# A nanobody against an Alistipes nitroreductase family protein

The starting design was a 126-residue nanobody that sat with all three CDR loops against its target, a nitroreductase family protein from Alistipes. All structures and binding effects described here were predicted by computation, not measured in a laboratory.

Target sequence: MGRRRHQPPRQDRLTAPSALALYPVRVYAFFAEGVYRYDARTHKLVRVLEGDRRKLTGMQDFVFAAPLNLVYLADRTVYEGRNIPAEHVRYLCGQDAAGYAENVNLYTAGHGLRSITRGSVPEAELLAALGLEPARWFVALAQTVGK

Starting nanobody: QVQLVESGGGSVQAGGSLRLSCAASGNTSDIVIRGWFRQAPGKEREGVAALFSIINVPYYADSVKGRFTVSLDNAKNTVYLQMNSLKPEDTALYYCAAIRFKNVSLSLDPSKYDYWGQGTQVTVSA

Backbone model:
Amino acid sequence: MGRRRHQPPRQDRLTAPSALALYPVRVYAFFAEGVYRYDARTHKLVRVLEGDRRKLTGMQDFVFAAPLNLVYLADRTVYEGRNIPAEHVRYLCGQDAAGYAENVNLYTAGHGLRSITRGSVPEAELLAALGLEPARWFVALAQTVGK
Amino acid sequence: QVQLVESGGGSVQAGGSLRLSCAASGNTSDIVIRGWFRQAPGKEREGVAALFSIINVPYYADSVKGRFTVSLDNAKNTVYLQMNSLKPEDTALYYCAAIRFKNVSLSLDPSKYDYWGQGTQVTVSA
């Protein structure tokens, strides 16, 4: 009984479709001053780490210098009891993350900003810094926003 | 070279609603956070709500949670503040403000904001 049914996003919240309506993806925003997690239930950004942790979101210098990096972390336990193979879970989470990333792409295109979606993340170090278990969480996608 | 213009202020009875608008013009590619601030006579300017536009996530002061809603119209480059269930203590001059992309920070601290509008008066009578 510890599992809650996911609600569809409201109009004033971060919105993207989710395969099977499960919403496994959590968005983490990395700024120079800290790391924030988007909490869809409260519709808030919650600070989870202080200081500049952008080095944990990629492996290239432009990532470290960009004012904003987004990491899309997926929670495998959302699929427990659904008899879905692990590689298909990653596929579904990738689709969900891509939906969120596309909303960012649309915004940046309309405002003269640039965004780059990325797959290369030092995942073990990132998860450890966030206190997240690798058995439960994985990086579905990362995204760098710059000018 | 960003201009912020507020509109939609006015007078309303307690329990009523108003919608404020903040239209941005000029070199707006620099603007990724827009916030709403207010200042009542004899008080310091305080943060009300802000919108992190890149992922469309608002955040609110505790005093307005559940009553106020921030939203963005990308086509008009306009951020709205929908104010419902207004109380006399919401009476203030309301300002729109913005943070440049290179300085991006999630904050309701006025000192973090680079650009400011002229303000629009909201008056809520008992």

Numbering runs sequentially along each chain and follows no antibody scheme. CDR2 lay across the target's strands and reached its helix at Tyr107. CDR3 covered target Phe31, Tyr36, Leu45 and Pro67, while CDR1 contributed a salt bridge from Asp30 to target Lys147.

## The Pro67 patch and the CDR2 face

The first mutation, F101L in CDR3, made the predicted interaction stronger than in the starting design. Leucine kept the phenylalanine's contacts with target Pro67, Leu113, Val145 and Gly146 but gave up Lys147, and binder Ser29 left target Gly112. The smaller side chain may have fitted this largely nonpolar patch more comfortably. F101L was carried forward.

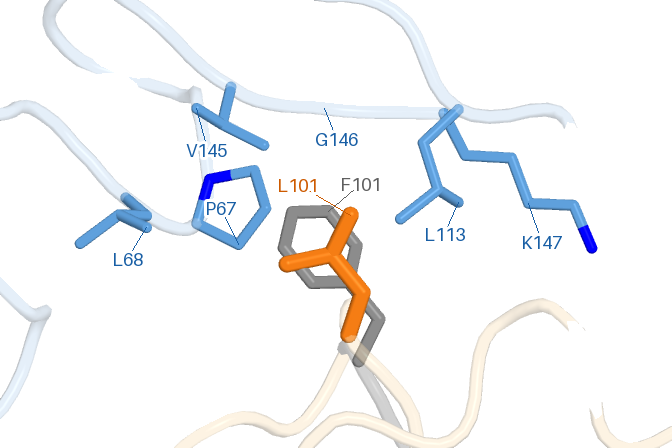
F101L beside target Pro67, Leu113, Val145 and Lys147, with the old side chain gray, the new one orange and target residues blue. Throughout, dashed lines are the polar contacts of just the one model drawn; the discussion ignores those that don't recur across predictions.

Together, S29H and L101T were very harmful to predicted binding. Binder Ser29 had only grazed target His111 and Leu113, whereas Leu101 had rested in the Pro67 patch. The mutant could not be placed reliably. A short, polar threonine plausibly covered the patch poorly, though the histidine may have shared the blame.

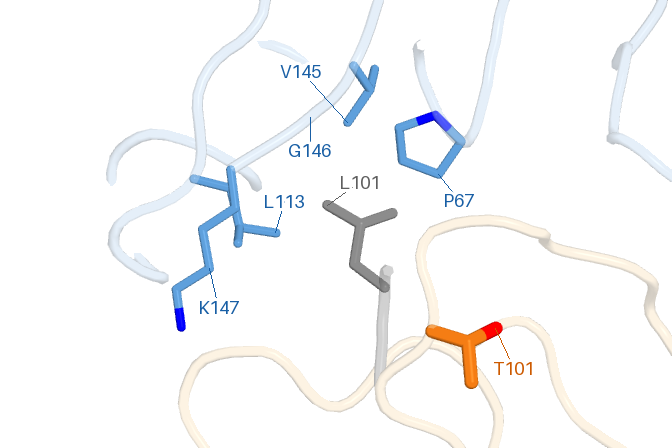
L101T, laid onto the earlier pose, near target Pro67, Leu113 and Val145.

With V57I in CDR2, predicted binding fell steeply. Isoleucine lay against target Tyr38 and Leu45, as valine had, and also reached Lys44. The extra methyl group may have been awkward to accommodate, but the contacts did not explain so large a loss.

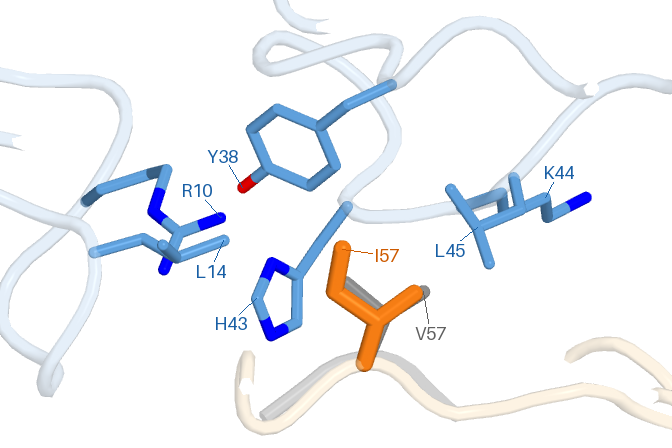
V57I among target Tyr38, Lys44 and Leu45.

For D30I with L101H, the prediction was much weaker binding than for the best design so far. No dependable pose emerged. Isoleucine could not reproduce Asp30's salt bridge to target Lys147, and histidine put a polar ring where leucine had met nonpolar surface, so either could have been responsible.

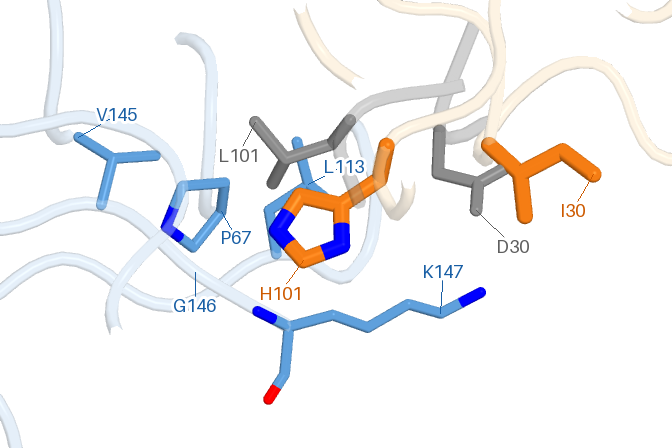
D30I and L101H, laid onto the earlier pose, near target Pro67, Leu113 and Lys147.

Relative to the best design so far, S29R with F52E made the modelled interaction far weaker, leaving the nanobody's placement uncertain. Binder Phe52 had rested on target Phe31 and Leu68, where burying a carboxylate would probably be costly. The effect of the long arginine at the rim could not be separated out.

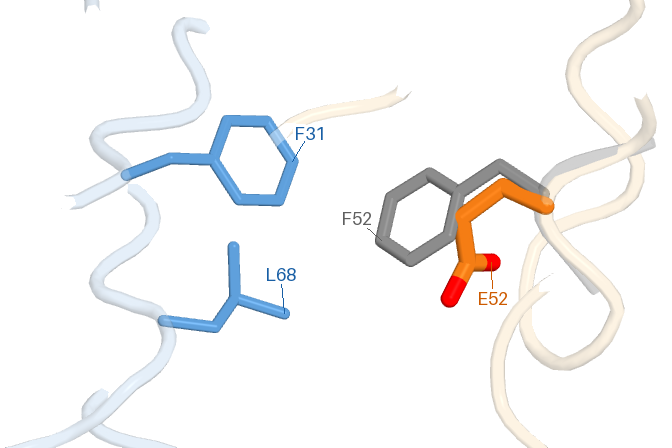
F52E, laid onto the earlier pose, beside target Phe31 and Leu68.

Combining S53L with V57I was harmful to predicted binding. Leu53 still touched target Tyr107 but lacked serine's hydrogen bond to it, and Ile57 kept valine's contacts with target Tyr38 and Leu45. The loss was smaller than with V57I alone, so the leucine was not clearly a liability.

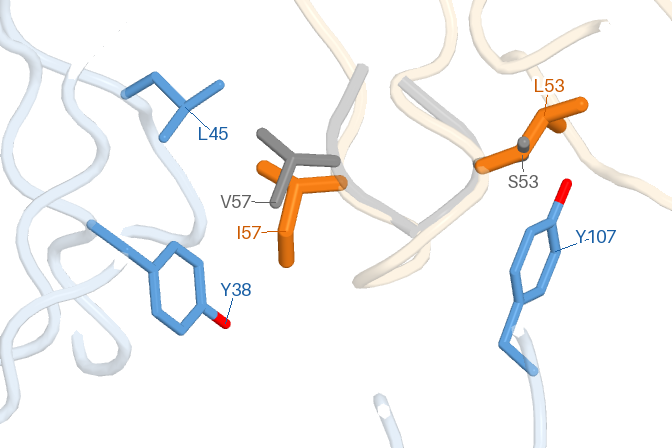
S53L and V57I with target Tyr38, Leu45 and Tyr107.

On making I55E, computed binding dropped sharply, and the mutant had no trustworthy pose. Binder Ile55 had only brushed the target's Val104, so lost packing explained little. Bringing a charge close to nonpolar surface may have mattered more.

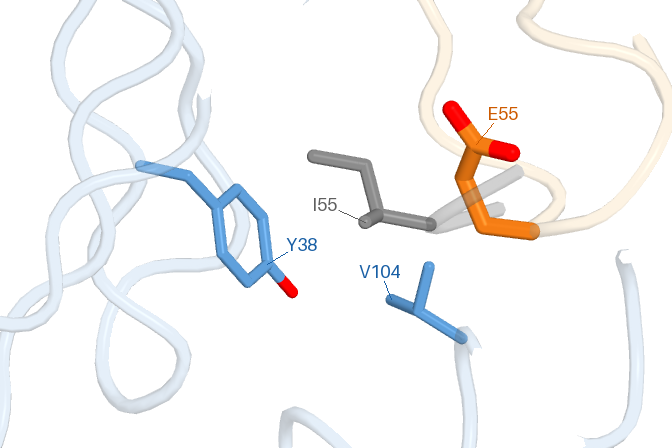
I55E, laid onto the earlier pose, near target Tyr38 and Val104.

For F52L with L101T, the call was greatly weakened predicted binding. Leu52 kept target Phe31 but traded Leu68 for Leu45, and Thr101 lost target Leu113 and Val145. Binder Ser53 lost its hydrogen bond to target Tyr107, although Ser105 gained one to target Glu33. Thinner packing at either mutated site could have caused the decline.

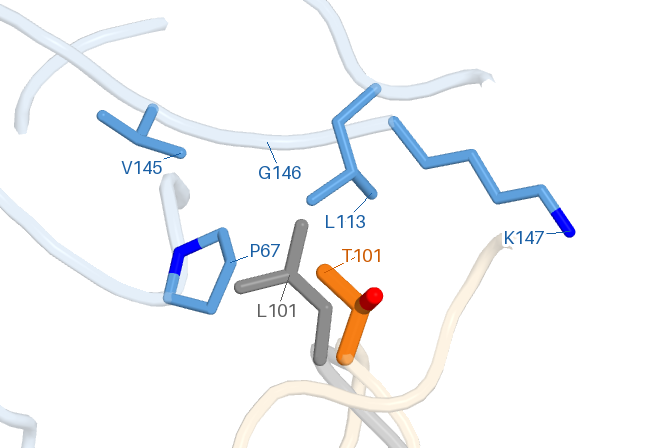
L101T against target Pro67, Leu113, Val145 and Gly146.

N56S made the predicted interaction weaker than in the best design so far. Asparagine had skimmed target Leu14 and His43, and serine stayed near only His43. Binder Phe52 and Ile55 gained contact with target Leu45, so the contacts offered no clear reason for the loss.

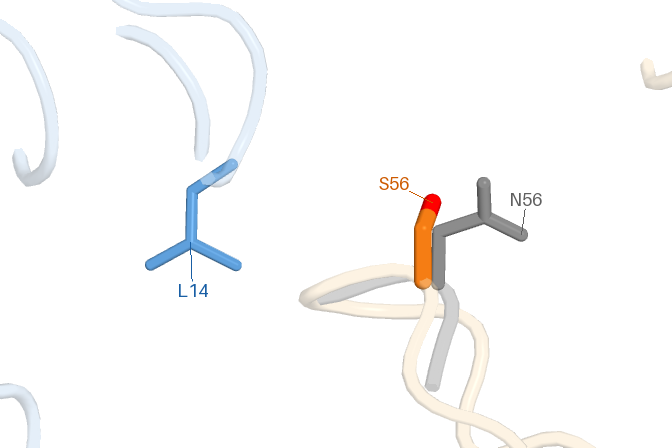
N56S near target Leu14.

## The strand surface around Phe31 and Leu45

The pair D30Y and L106I did severe harm to modelled binding. Tyr30 lay against target Leu113 and Lys147 but could not form the salt bridge. Ile106 kept target Tyr36 and Leu45 while losing leucine's contact with Phe31 and its backbone hydrogen bond to Glu33. Either set of losses may have outweighed the contacts gained elsewhere.

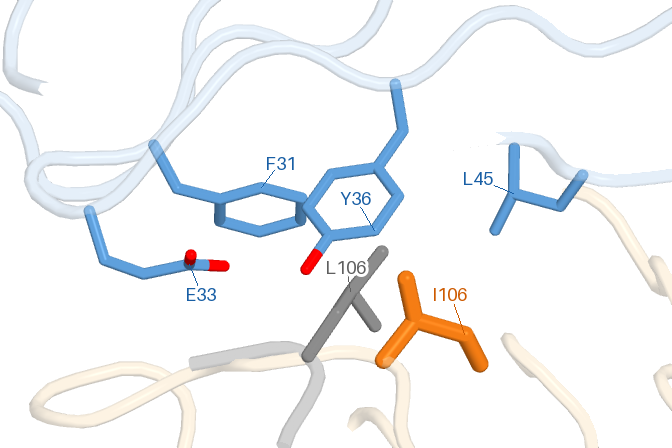
L106I with target Phe31, Glu33, Tyr36 and Leu45.

With F52I alone, predicted binding went far down. Isoleucine met target Phe31 and Leu45 instead of Phe31 and Leu68, and the nanobody shifted, breaking its Asp30 salt bridge and its Ser53 hydrogen bond. In this background, the aromatic ring seemed to help hold the overall pose.

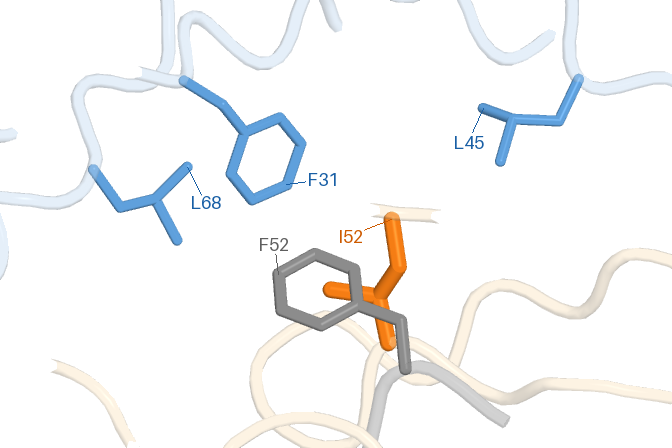
F52I among target Phe31, Leu45 and Leu68.

For L106Q, the prediction was binding much weakened relative to the best design so far. Glutamine still reached target Tyr36 and Leu45, but the Phe31 contact and the backbone hydrogen bond to Glu33 disappeared, and the pose moved. A flexible amide was probably a poor cover for this hydrophobic surface.

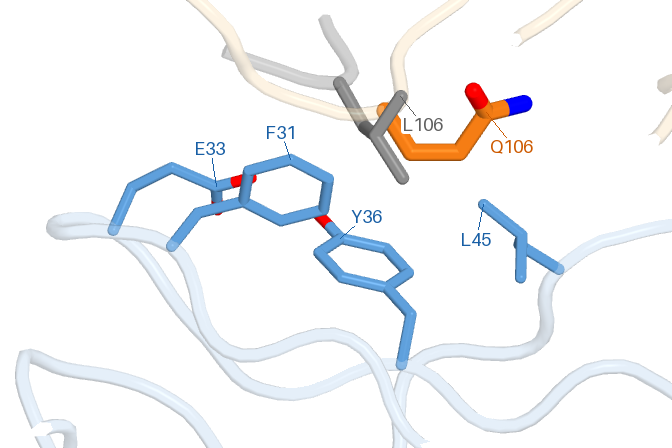
L106Q with target Phe31, Glu33, Tyr36 and Leu45.

V104I and L106Y together made the predicted interaction stronger. Binder Ile104 touched target Phe31 and Leu68, where valine had touched Phe31 and Pro67. Tyr106 gave up target Phe31 but kept Tyr36, Leu45 and the backbone bond to Glu33, and added a hydrogen bond to the Leu45 backbone. Binder Ser105 also bonded to target Glu33. Tyrosine may have suited the site by combining a packing ring with a hydroxyl, though neither mutation was tested alone. Both were carried forward.

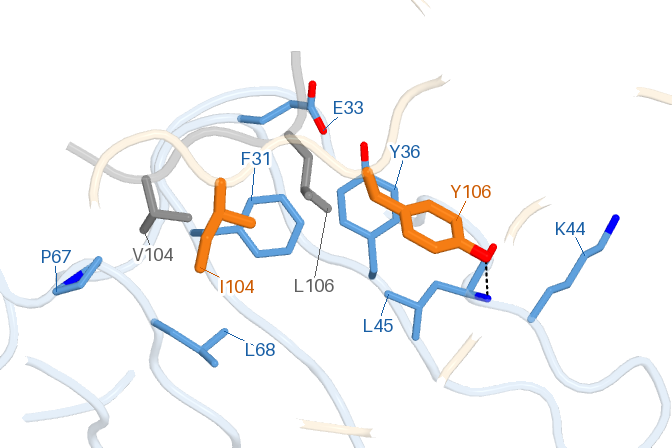
V104I and L106Y with target Phe31, Glu33, Tyr36, Leu45 and Leu68.

Adding F52I with S105T was beneficial for predicted binding, and both were kept. Phe52 had by then rested on target Leu45 and Leu68, whereas Ile52 only grazed Phe31 and Leu45. Thr105 retained serine's hydrogen bond to target Glu33 and added packing against it, although Tyr106 lost its backbone bond there. Binder Ile54 gained target Val145. Since F52I alone had been very damaging, the threonine or the remodelled CDR3 probably made the ring dispensable.

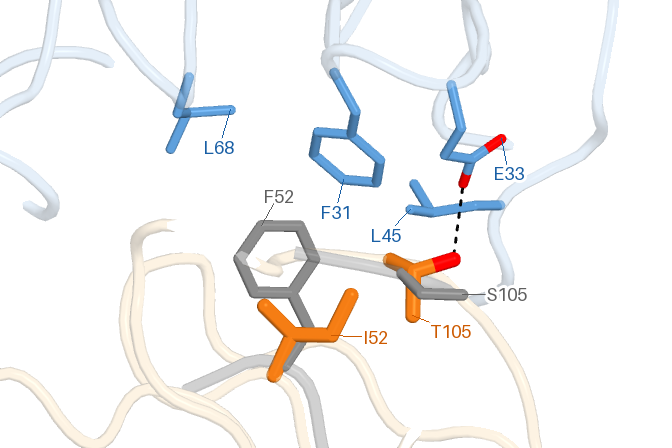
F52I and S105T with target Phe31, Glu33, Leu45 and Leu68.

When I104P and Y106I were introduced, computed binding fell heavily. Proline kept the contacts that Ile104 now made with target Phe31 and Pro67. Ile106 regained target Phe31 and the backbone bond to Glu33 but lost the bond to the Leu45 backbone, while binder Ile31 and Ser53 lost theirs to target Tyr107. Removing the tyrosine, or constraining the loop with proline, could have been the cause.

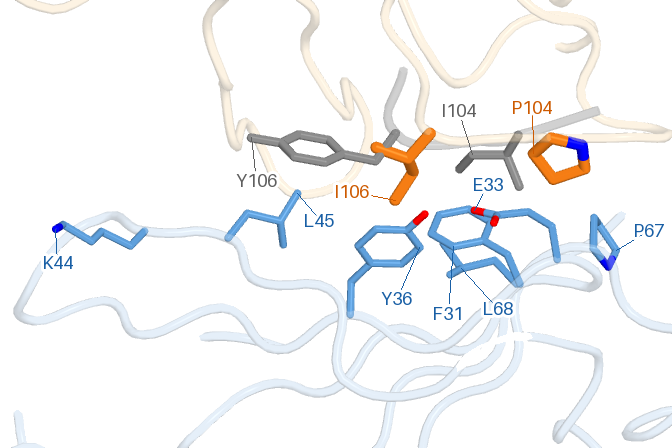
I104P and Y106I with target Phe31, Tyr36, Leu45 and Pro67.

## CDR1 and the polar rim

For S29Y with the reversion T105S, predicted binding came out far below that of the best design so far. Tyr29 replaced serine's glancing contacts with packing against target Leu113 and Lys147 and a hydrogen bond to the lysine. Ser105, however, scarcely reached target Glu33. That loosened grip, or bulk at position 29, may have outweighed the gains.

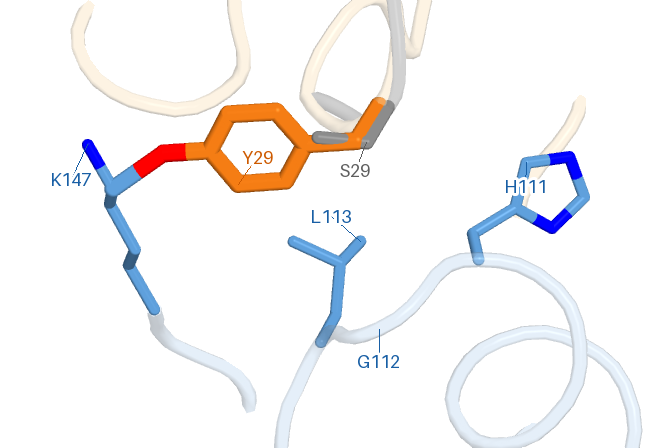
S29Y near target His111, Leu113 and Lys147.

I31L with S107T made the modelled interaction weaker. Binder Ile31 had formed a backbone hydrogen bond to target Tyr107, which leucine only brushed. Neither serine nor threonine at binder position 107 touched the target consistently. The lost bond was the visible suspect, but an indirect effect on CDR3 remained possible.

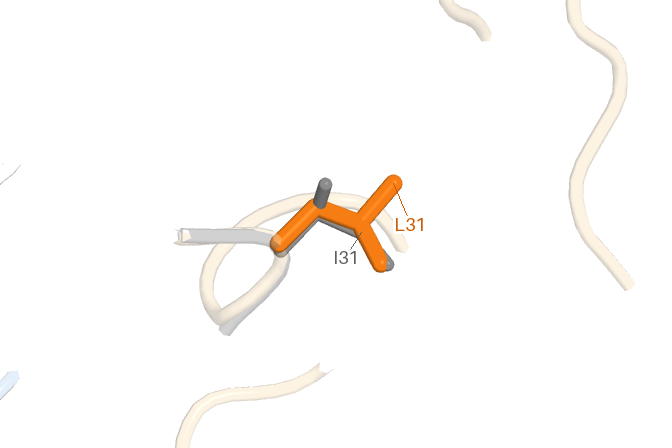
I31L, with no target residue close enough to be drawn.

## What this target wants

The best design overall carried F52I, F101L, V104I, S105T and L106Y. It had a confidently modelled interface and was predicted to bind far better than the start.

Final nanobody: QVQLVESGGGSVQAGGSLRLSCAASGNTSDIVIRGWFRQAPGKEREGVAALISIINVPYYADSVKGRFTVSLDNAKNTVYLQMNSLKPEDTALYYCAAIRLKNITYSLDPSKYDYWGQGTQVTVSA

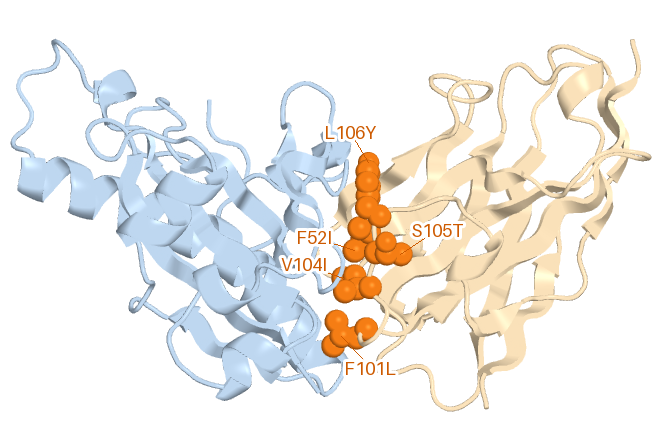
The final complex, with the target pale blue, the binder pale orange and side chains that differ from the start as orange spheres.

The predictions favored a closely fitted hydrophobic interface edged with polar contacts. In CDR3, that meant leucine at 101 for the target's Pro67 patch, the only gain traced to a single mutation. Paired changes supported isoleucine at 104 against target Phe31, threonine at 105 bonding to target Glu33, and tyrosine at 106 over target Tyr36 and Leu45.

In CDR2, they favored nonpolar Ile54, Ile55 and Val57, alongside Ser53 and Asn56, which in the final model bonded to target Tyr107 and the Asp12 backbone, respectively. Position 52 was best kept hydrophobic, with isoleucine succeeding only alongside the CDR3 changes. On less direct evidence, CDR1 did best with a small Ser29, an acidic Asp30 facing target Lys147, and Ile31.

The predictions argued against glutamate at binder position 55, serine at 56, isoleucine at 57 and glutamine at 106. Polar residues at 101, a charge at 52 and bulk at 29 also looked worth avoiding, although each was seen only in combination with another mutation.